The target is the RNA polymerase sigma-70 region 4 domain-containing protein from Eubacteriales.

Target sequence: MSNTLNRIRKYRELLADINEIDIRIQELEEDILGISGQGMEERTGKTYKITSSVEQQAEKLIEKKEQLYREQIIKKRELKRIENAITILTEEERDIMQIVHIEHRKYYVVQEKLKLSYQRVKQLEKQAAKKMEKYIY

Starting nanobody binder, numbered sequentially along the chain: DVQLVESGGGLVQPGGSLRLSCAASESISRIFLMAWYRQGPGEQRELVAVIALSGNAFYADSVKGRFTISRDNAKNMVYLLMSNLRPEDTAVYYCNRLDSGPWGQGTQVTVSS

Backbone model:
Amino acid sequence: MSNTLNRIRKYRELLADINEIDIRIQELEEDILGISGQGMEERTGKTYKITSSVEQQAEKLIEKKEQLYREQIIKKRELKRIENAITILTEEERDIMQIVHIEHRKYYVVQEKLKLSYQRVKQLEKQAAKKMEKYIY
Amino acid sequence: DVQLVESGGGLVQPGGSLRLSCAASESISRIFLMAWYRQGPGEQRELVAVIALSGNAFYADSVKGRFTISRDNAKNMVYLLMSNLRPEDTAVYYCNRLDSGPWGQGTQVTVSS
């Protein structure tokens, strides 16, 4: 299995990771808003101040959120490279990549759809992987 | 095979807008690329827009900036929002996976004054 095909096969995992990071960021934003509300409650009391502990906790959550954004950007770039690379393929080549490597289905599925032998499908797969290599590095 | 039914076409004036809909018979949540194509009178079918499972979209130059493709995987729907329509956009519009037939009946869009 070529490195190119291995990276294509991880497409759905990569997308799931990106969505999971979105969930984690939303949870952090809710936590940060809760801390901000605590600070506002202290300010609306008779003494306006933010304690060092609350300030430090907020800073740590914001830093973690920024780290998640940076991680997500890297994954989104990889996703887009795979998507872009597939658009340059022929219809048959794209069917093979989508059905076998993105959807993780057996070769006989695409063989029946395209009315092609296993050997011919493997030839097209190799040609497709070669075309995609320059866009997936 | 996923069956796809196109709808939302009609007669509009130049500069008008339409939203085309594509209803899938099965879940599209695992279908990597969905696309809209069109075929004008006496012309070959051409690709108009593509949307990946991620939501990333790609457009033909002739429609870039005027058309927006989207997908709602929960509803098994693909959409094409067409704005600032021109007479040359007149065609039968088809929804499909990027890579395959069979083709549905399509939905007619006619742009004329």

All structures and binding outcomes described here were predicted by computer, and none was measured.

## Trial 1: S54Y

The substitution S54Y, in the binder's CDR2, was predicted to be harmful. Ser54 had donated a hydrogen bond to the target's Glu83, and with tyrosine in its place the complex could no longer be modelled reliably. Both residues carry a hydroxyl, but tyrosine holds it at the far end of a large ring, which probably could not fit where serine had sat. The starting design remained the incumbent.

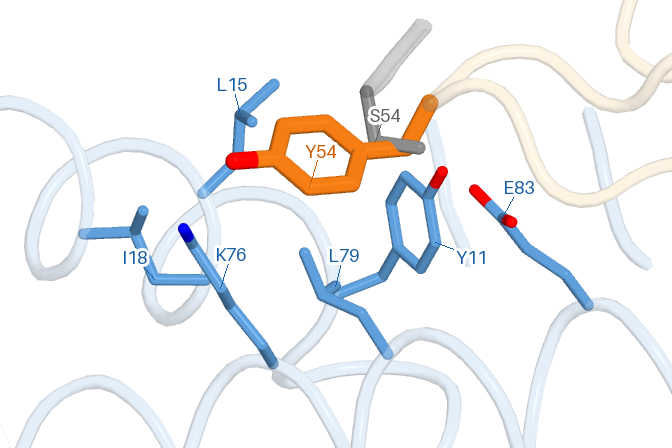
S54Y is shown near target residues Tyr11, Leu15, Leu79 and Glu83, with the old side chain gray, the new one orange and the target's residues blue. Dashes in these pictures mark polar contacts in a single prediction; the description keeps to bonds found in a majority of the models.

## Trial 2: I31V

Shortening a CDR1 side chain through I31V left the modelled interface about as good as before. Ile31 had only brushed the target's Gln98 and Glu103, and Val31 still brushed Gln98. Elsewhere, the binder's Ser100 came to rest against the target's Glu91. A side chain so lightly engaged presumably had little to lose with one carbon fewer. The substitution was not carried forward.

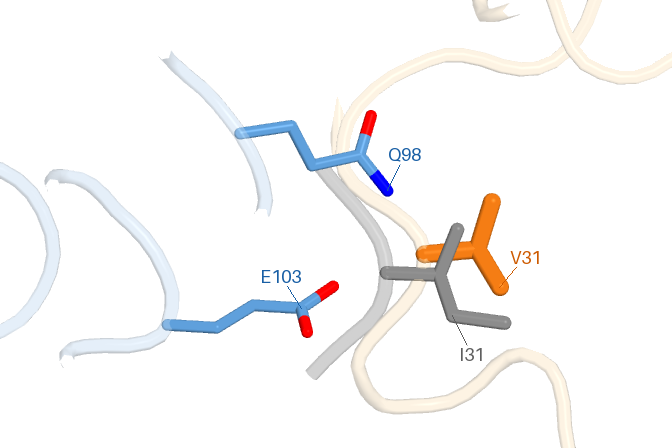
I31V is shown with the target's Gln98 and Glu103.

## Trial 3: L33V

With L33V, also in CDR1, the modelled interface deteriorated. Leu33 had made a hydrophobic contact with the target's Ile86, whereas the valine variant had no dependable placement on the target. Valine is shorter than leucine and branches at the beta carbon, next to the backbone, so either reach or shape could have been responsible. The incumbent kept its leucine.

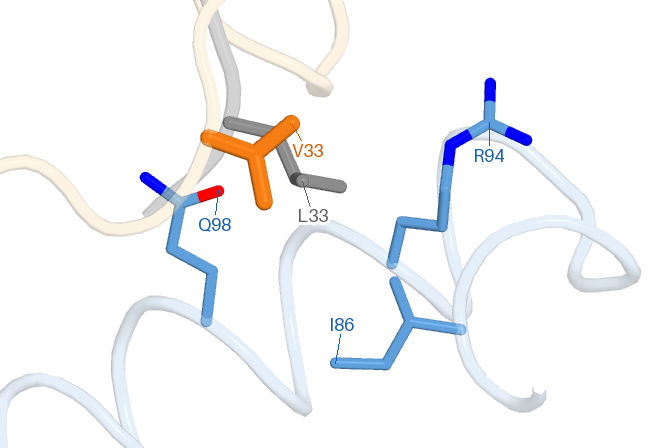
L33V is shown with the target's Ile86, Arg94 and Gln98.

## Trial 4: L33I

L33I was predicted to be harmful as well. The contact between the binder's Leu33 and the target's Ile86 again gave way to an uncertain binding mode. Isoleucine has the same atoms as leucine, so lost volume could not explain the result. It shares valine's beta branch, which suggested that this position needed its bulk farther from the backbone. The incumbent stood.

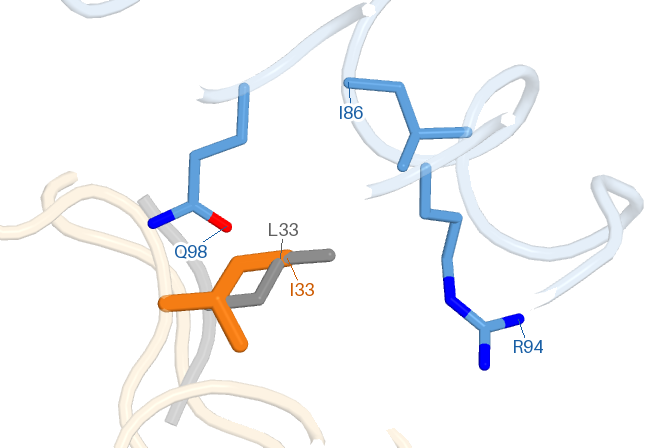
L33I is shown beside the target's Ile86, Arg94 and Gln98.

## Trial 5: R97S+S100T

The CDR3 pair R97S+S100T was predicted to be harmless, though it brought no advantage. The binder's Arg97 had formed a salt bridge with the target's Glu103 while lying near the like-charged Lys113. Ser97 made no lasting contact. Ser100 had only grazed the target's Asp95 and Lys113, but Thr100 hydrogen-bonded to Asp95 through both backbone and side chain and leaned against Leu114. The binder's Leu53 meanwhile lost its contact with the target's Tyr11.

Gains and losses may have cancelled, or the salt bridge may have been worth little with a repulsion beside it. Neither substitution was retained.

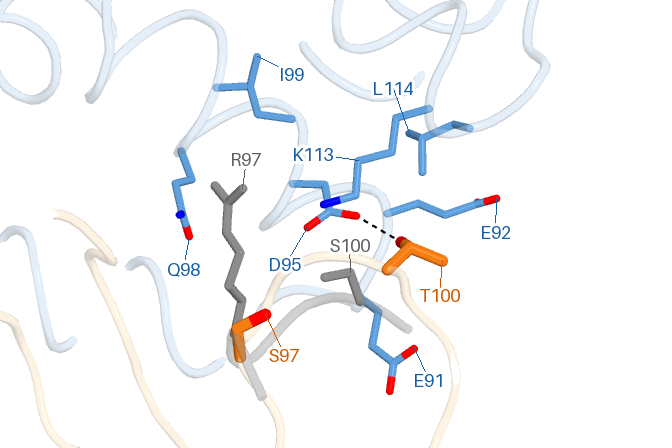
R97S+S100T is shown with target residues including Glu91, Asp95, Lys113 and Leu114.

## Trial 6: D99K+S100T

The modelled interface deteriorated under D99K+S100T. The binder's Asp99 had lain against the target's Asp95, acid beside acid, with Ser100 at the edge of the contact. After the change, no trustworthy arrangement of the complex emerged.

A charge reversal might seem suited to Asp95, but the target's Arg94 and Lys113 were also nearby and could have repelled a long, positive side chain. Since Thr100 had been tolerated in trial 5, lysine was the likelier cause, although it was not tested alone. The pair was discarded.

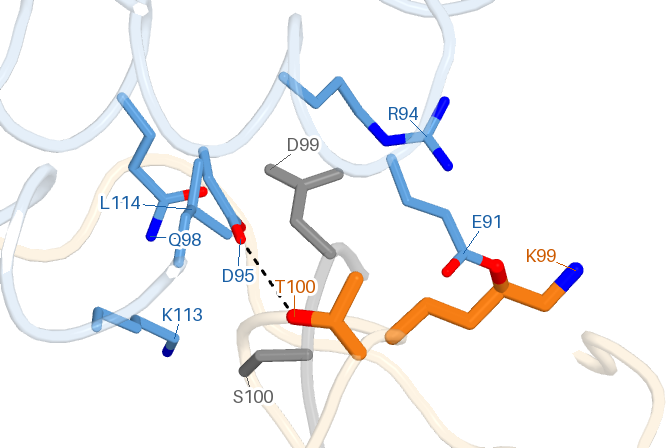
D99K+S100T is shown with target residues including Glu91, Arg94, Asp95 and Lys113.

## Trial 7: D99S

D99S was predicted to be helpful. Where the binder's Asp99 had pressed a negative charge against the target's Asp95, Ser99 made only glancing contact with Glu91, Asp95, Gln98 and Lys113. The neighbouring binder residue, Leu98, gained a backbone hydrogen bond to the target's Gln98.

Relief of repulsion was the likely benefit. On a patch that mixed acids and bases, a small neutral residue apparently fitted better than a charge of either sign. This variant became the incumbent.

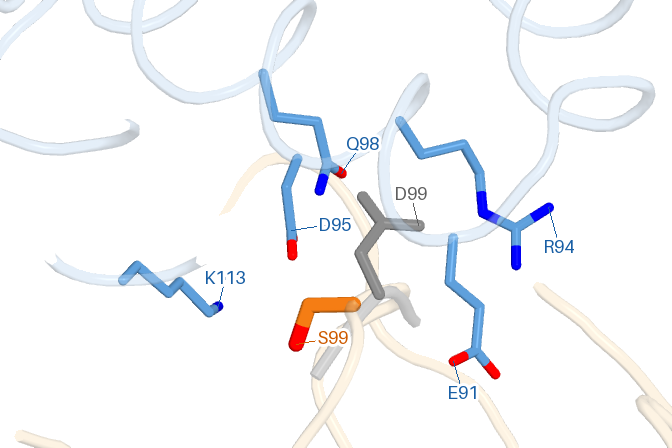
D99S is shown among the target's Glu91, Arg94, Asp95, Gln98 and Lys113.

## Trial 8: L98M

With L98M in CDR3, the modelled interface improved. The binder's Leu98 had rested on the target's Arg94 and formed a backbone hydrogen bond with Gln98. Met98 stayed against Arg94, and the backbone bond now went to that arginine. The binder's Ser100 also gained a backbone hydrogen bond to the target's Asp95.

Methionine is unbranched and flexible, and it can lie along the aliphatic stem of an arginine. That may have let the loop settle more closely on the helix. L98M joined D99S in the incumbent.

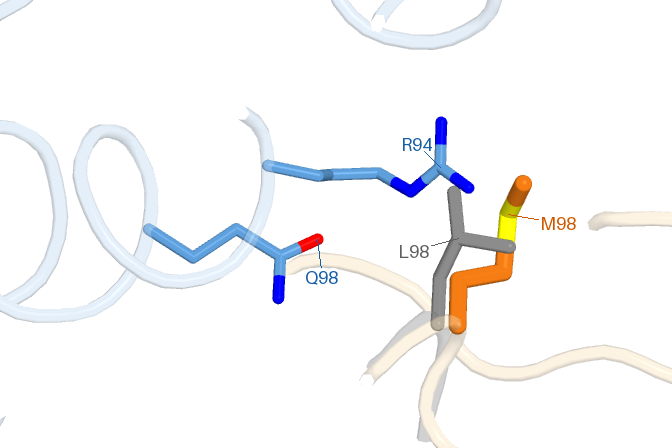
L98M is shown with the target's Arg94 and Gln98.

## Trial 9: G101E

G101E, in CDR3, made no appreciable difference to predicted binding. Gly101 had formed a backbone hydrogen bond with the target's Lys113, and Glu101 merely skimmed that lysine despite its complementary charge. The binder's Ser99 gained hydrogen bonds to the target's Asp95 and Lys113. In exchange, its framework residue Asp1 lost a salt bridge to Lys113, and Ser100 lost its backbone bond to Asp95.

The polar network seemed to have been rearranged without net benefit, and the incumbent kept Gly101.

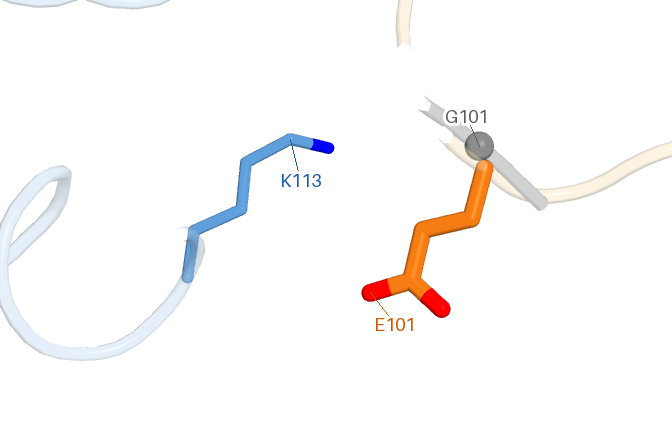
G101E is shown with the target's Lys113.

## Trial 10: S54R+S100K

The combination S54R+S100K was predicted to be severely harmful. The binder's Ser54 had hydrogen-bonded to the target's Glu83, and Ser100 to Asp95 through backbone and side chain. The variant could not be positioned on the target with any certainty.

Each substitution placed a base near an acid, but each also replaced a compact hydrogen-bonding residue with a much longer one. Crowding may have outweighed attraction, though the damage could not be assigned to either position. Both serines were kept.

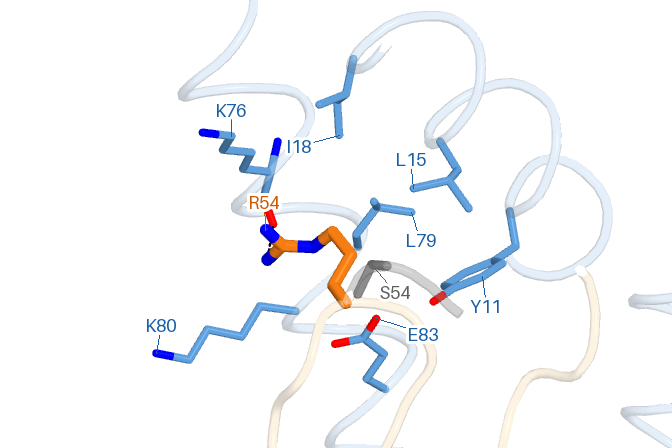
S54R is shown with target residues including Tyr11, Leu79, Lys80 and Glu83.

## Trial 11: L33F+F58H

The modelled interface improved with L33F+F58H, which altered CDR1 and CDR2 together. In the incumbent, Leu33 had only marginal contact with the target's Ile86, Arg94 and Gln98. Phe33 spread across Glu83, Ile86, Thr87 and Arg94. The binder's Phe58 had lain against Glu83, whereas His58 had no persistent partner on the target.

Phenylalanine, like leucine, carries its bulk beyond an unbranched beta carbon, so its broader contact was consistent with the results for valine and isoleucine. Neither substitution was tested alone, however, and the credit belonged to the pair. Both entered the incumbent.

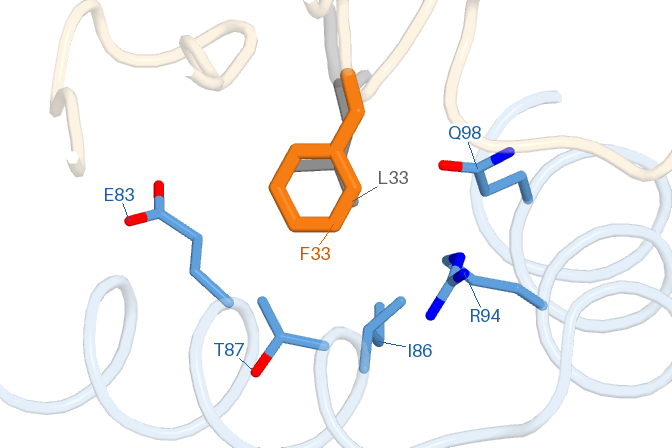
L33F is shown with the target's Glu83, Ile86, Thr87, Arg94 and Gln98.

## Trial 12: L53P

L53P, in CDR2, caused the modelled interface to deteriorate sharply. Leu53 had lain against the target's Tyr11 and Leu15. Pro53 kept only Tyr11, and the binder shifted on the target. Its Phe32 left Tyr11 and Glu83 for Glu103, while its Ile31 gained contact with Arg12 and a backbone hydrogen bond to Gln98. The binder's Arg30 also moved away from the like-charged Arg12.

Proline has a short reach and restricts the backbone, so it probably reshaped the loop and displaced Phe32 in ways that the new contacts could not offset. The incumbent was unchanged.

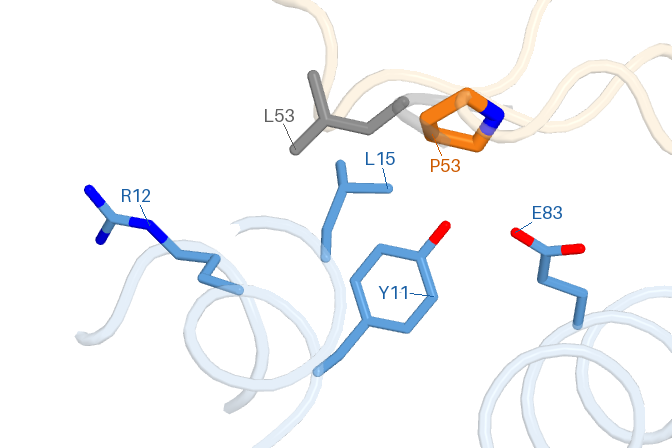
L53P is shown with the target's Tyr11, Arg12, Leu15 and Glu83.

## Trial 13: S54I

S54I was predicted to be very harmful. In the incumbent, Ser54 linked the target's Tyr11, through a backbone hydrogen bond, with Glu83, through its hydroxyl. No credible binding mode was found with isoleucine, which is bulkier and has no side-chain donor to offer the carboxylate. Together with the tyrosine result, this pointed to a confined polar site. Ser54 stayed.

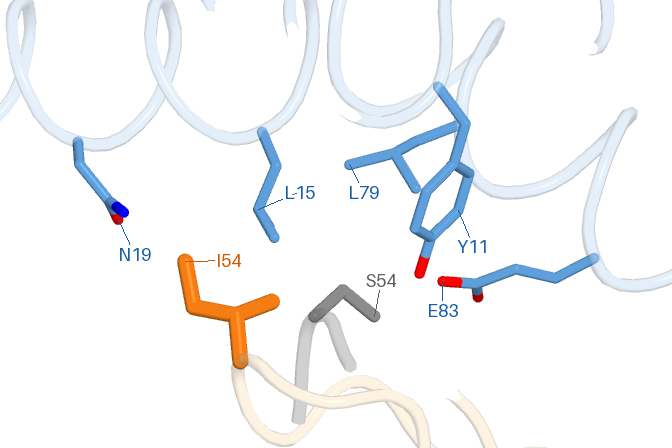
S54I is shown with target residues including Tyr11, Leu15, Leu79 and Glu83.

## Trial 14: S54D

The modelled interface also deteriorated with S54D. The binder's hydrogen bonds from position 54 to the target's Tyr11 and Glu83 disappeared, and Asp54 sat against Leu79 with its charge close to that of Glu83. The binder's Arg30 and Phe32 gained backbone bonds to the target's Gln98, but Phe32 no longer nestled against that residue. Its Leu53 also left Leu15, its Asp-adjacent loop residue Asn56 lost close packing with Glu83, and its Arg97 approached the like-charged Lys113.

Aspartate is fairly small and polar, yet it likely replaced a hydrogen bond with a repulsion. The site seemed to require a donor as well as a small size, and the incumbent stood.

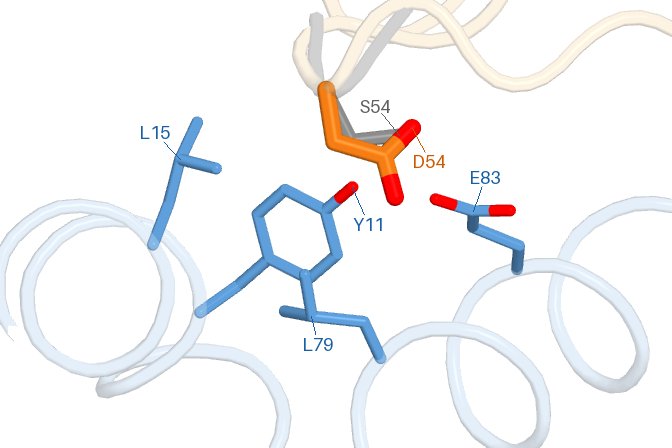
S54D is shown with the target's Tyr11, Leu15, Leu79 and Glu83.

## Trial 15: F32L

F32L, in CDR1, was predicted to be helpful. Phe32 had touched the target's Tyr11, Glu83, Ile86, Gln98 and Ile102. Leu32 kept Tyr11 and Ile86 and formed a backbone hydrogen bond to Gln98, as did the binder's Arg30. Packing was lost elsewhere, between the binder's Phe33 and the target's Arg94, Leu53 and Leu15, and Asn56 and Glu83.

The smaller side chain may have let the CDR1 backbone approach Gln98. Similar bonds had appeared in the poorer S54D variant, so the contacts explained the gain only in part. F32L was carried forward.

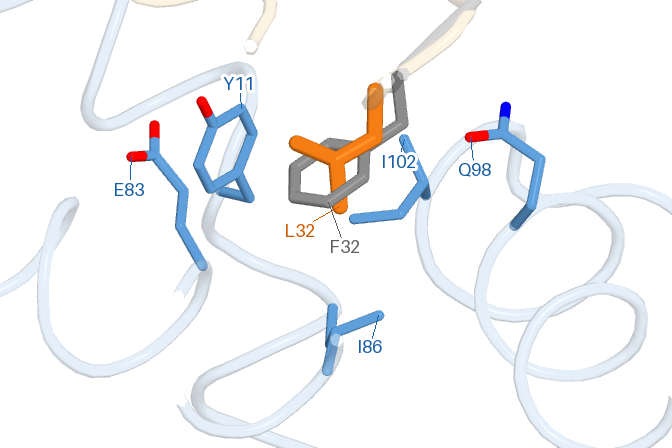
F32L is shown with the target's Tyr11, Glu83, Ile86, Gln98 and Ile102.

## The resulting design

The best design combined F32L+L33F+F58H+L98M+D99S. Its interface was modelled with confidence, and its predicted binding was far better than that of the starting nanobody.

Final sequence: DVQLVESGGGLVQPGGSLRLSCAASESISRILFMAWYRQGPGEQRELVAVIALSGNAHYADSVKGRFTISRDNAKNMVYLLMSNLRPEDTAVYYCNRMSSGPWGQGTQVTVSS

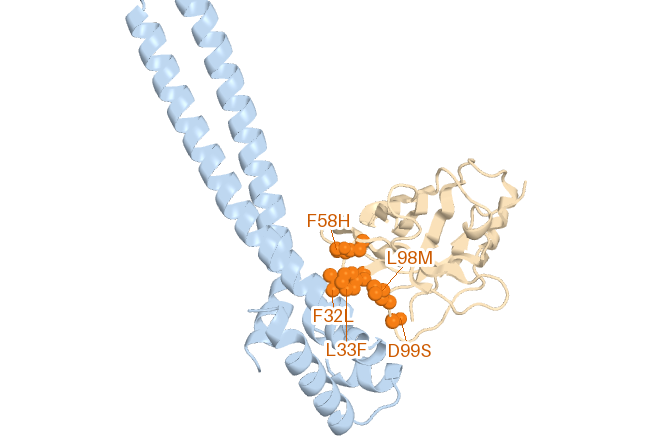
The final complex is shown with the target pale blue, the binder pale orange and the side chains that differ from the start as orange spheres.

## What the target wants from a binder

The predictions favored hydrophobic CDR1 side chains on the target's helical surface around Tyr11, Ile86 and Thr87. Leucine was preferred at binder position 32, and phenylalanine did well at 33 when accompanied by His58. In CDR2, they favored Leu53 against the target's Tyr11 and, most consistently, the small donor Ser54 at Glu83, which Asn56 also hydrogen-bonded.

In CDR3, the preferred pattern was a flexible Met98 along the target's Arg94, a small neutral residue at 99 and a small hydroxyl-bearing one at 100 facing Asp95. Backbone hydrogen bonds to the target's Arg94, Asp95, Gln98 and Lys113, and the salt bridge from the binder's Asp1 to Lys113, completed the modelled interface.

The predictions disfavored beta-branched residues at binder position 33, proline at 53, bulk or negative charge at 54, and an acid at 99. No variant that placed a new opposite charge near a charged target residue improved predicted binding, so fit and hydrogen bonding appeared to be better guides than charge matching alone.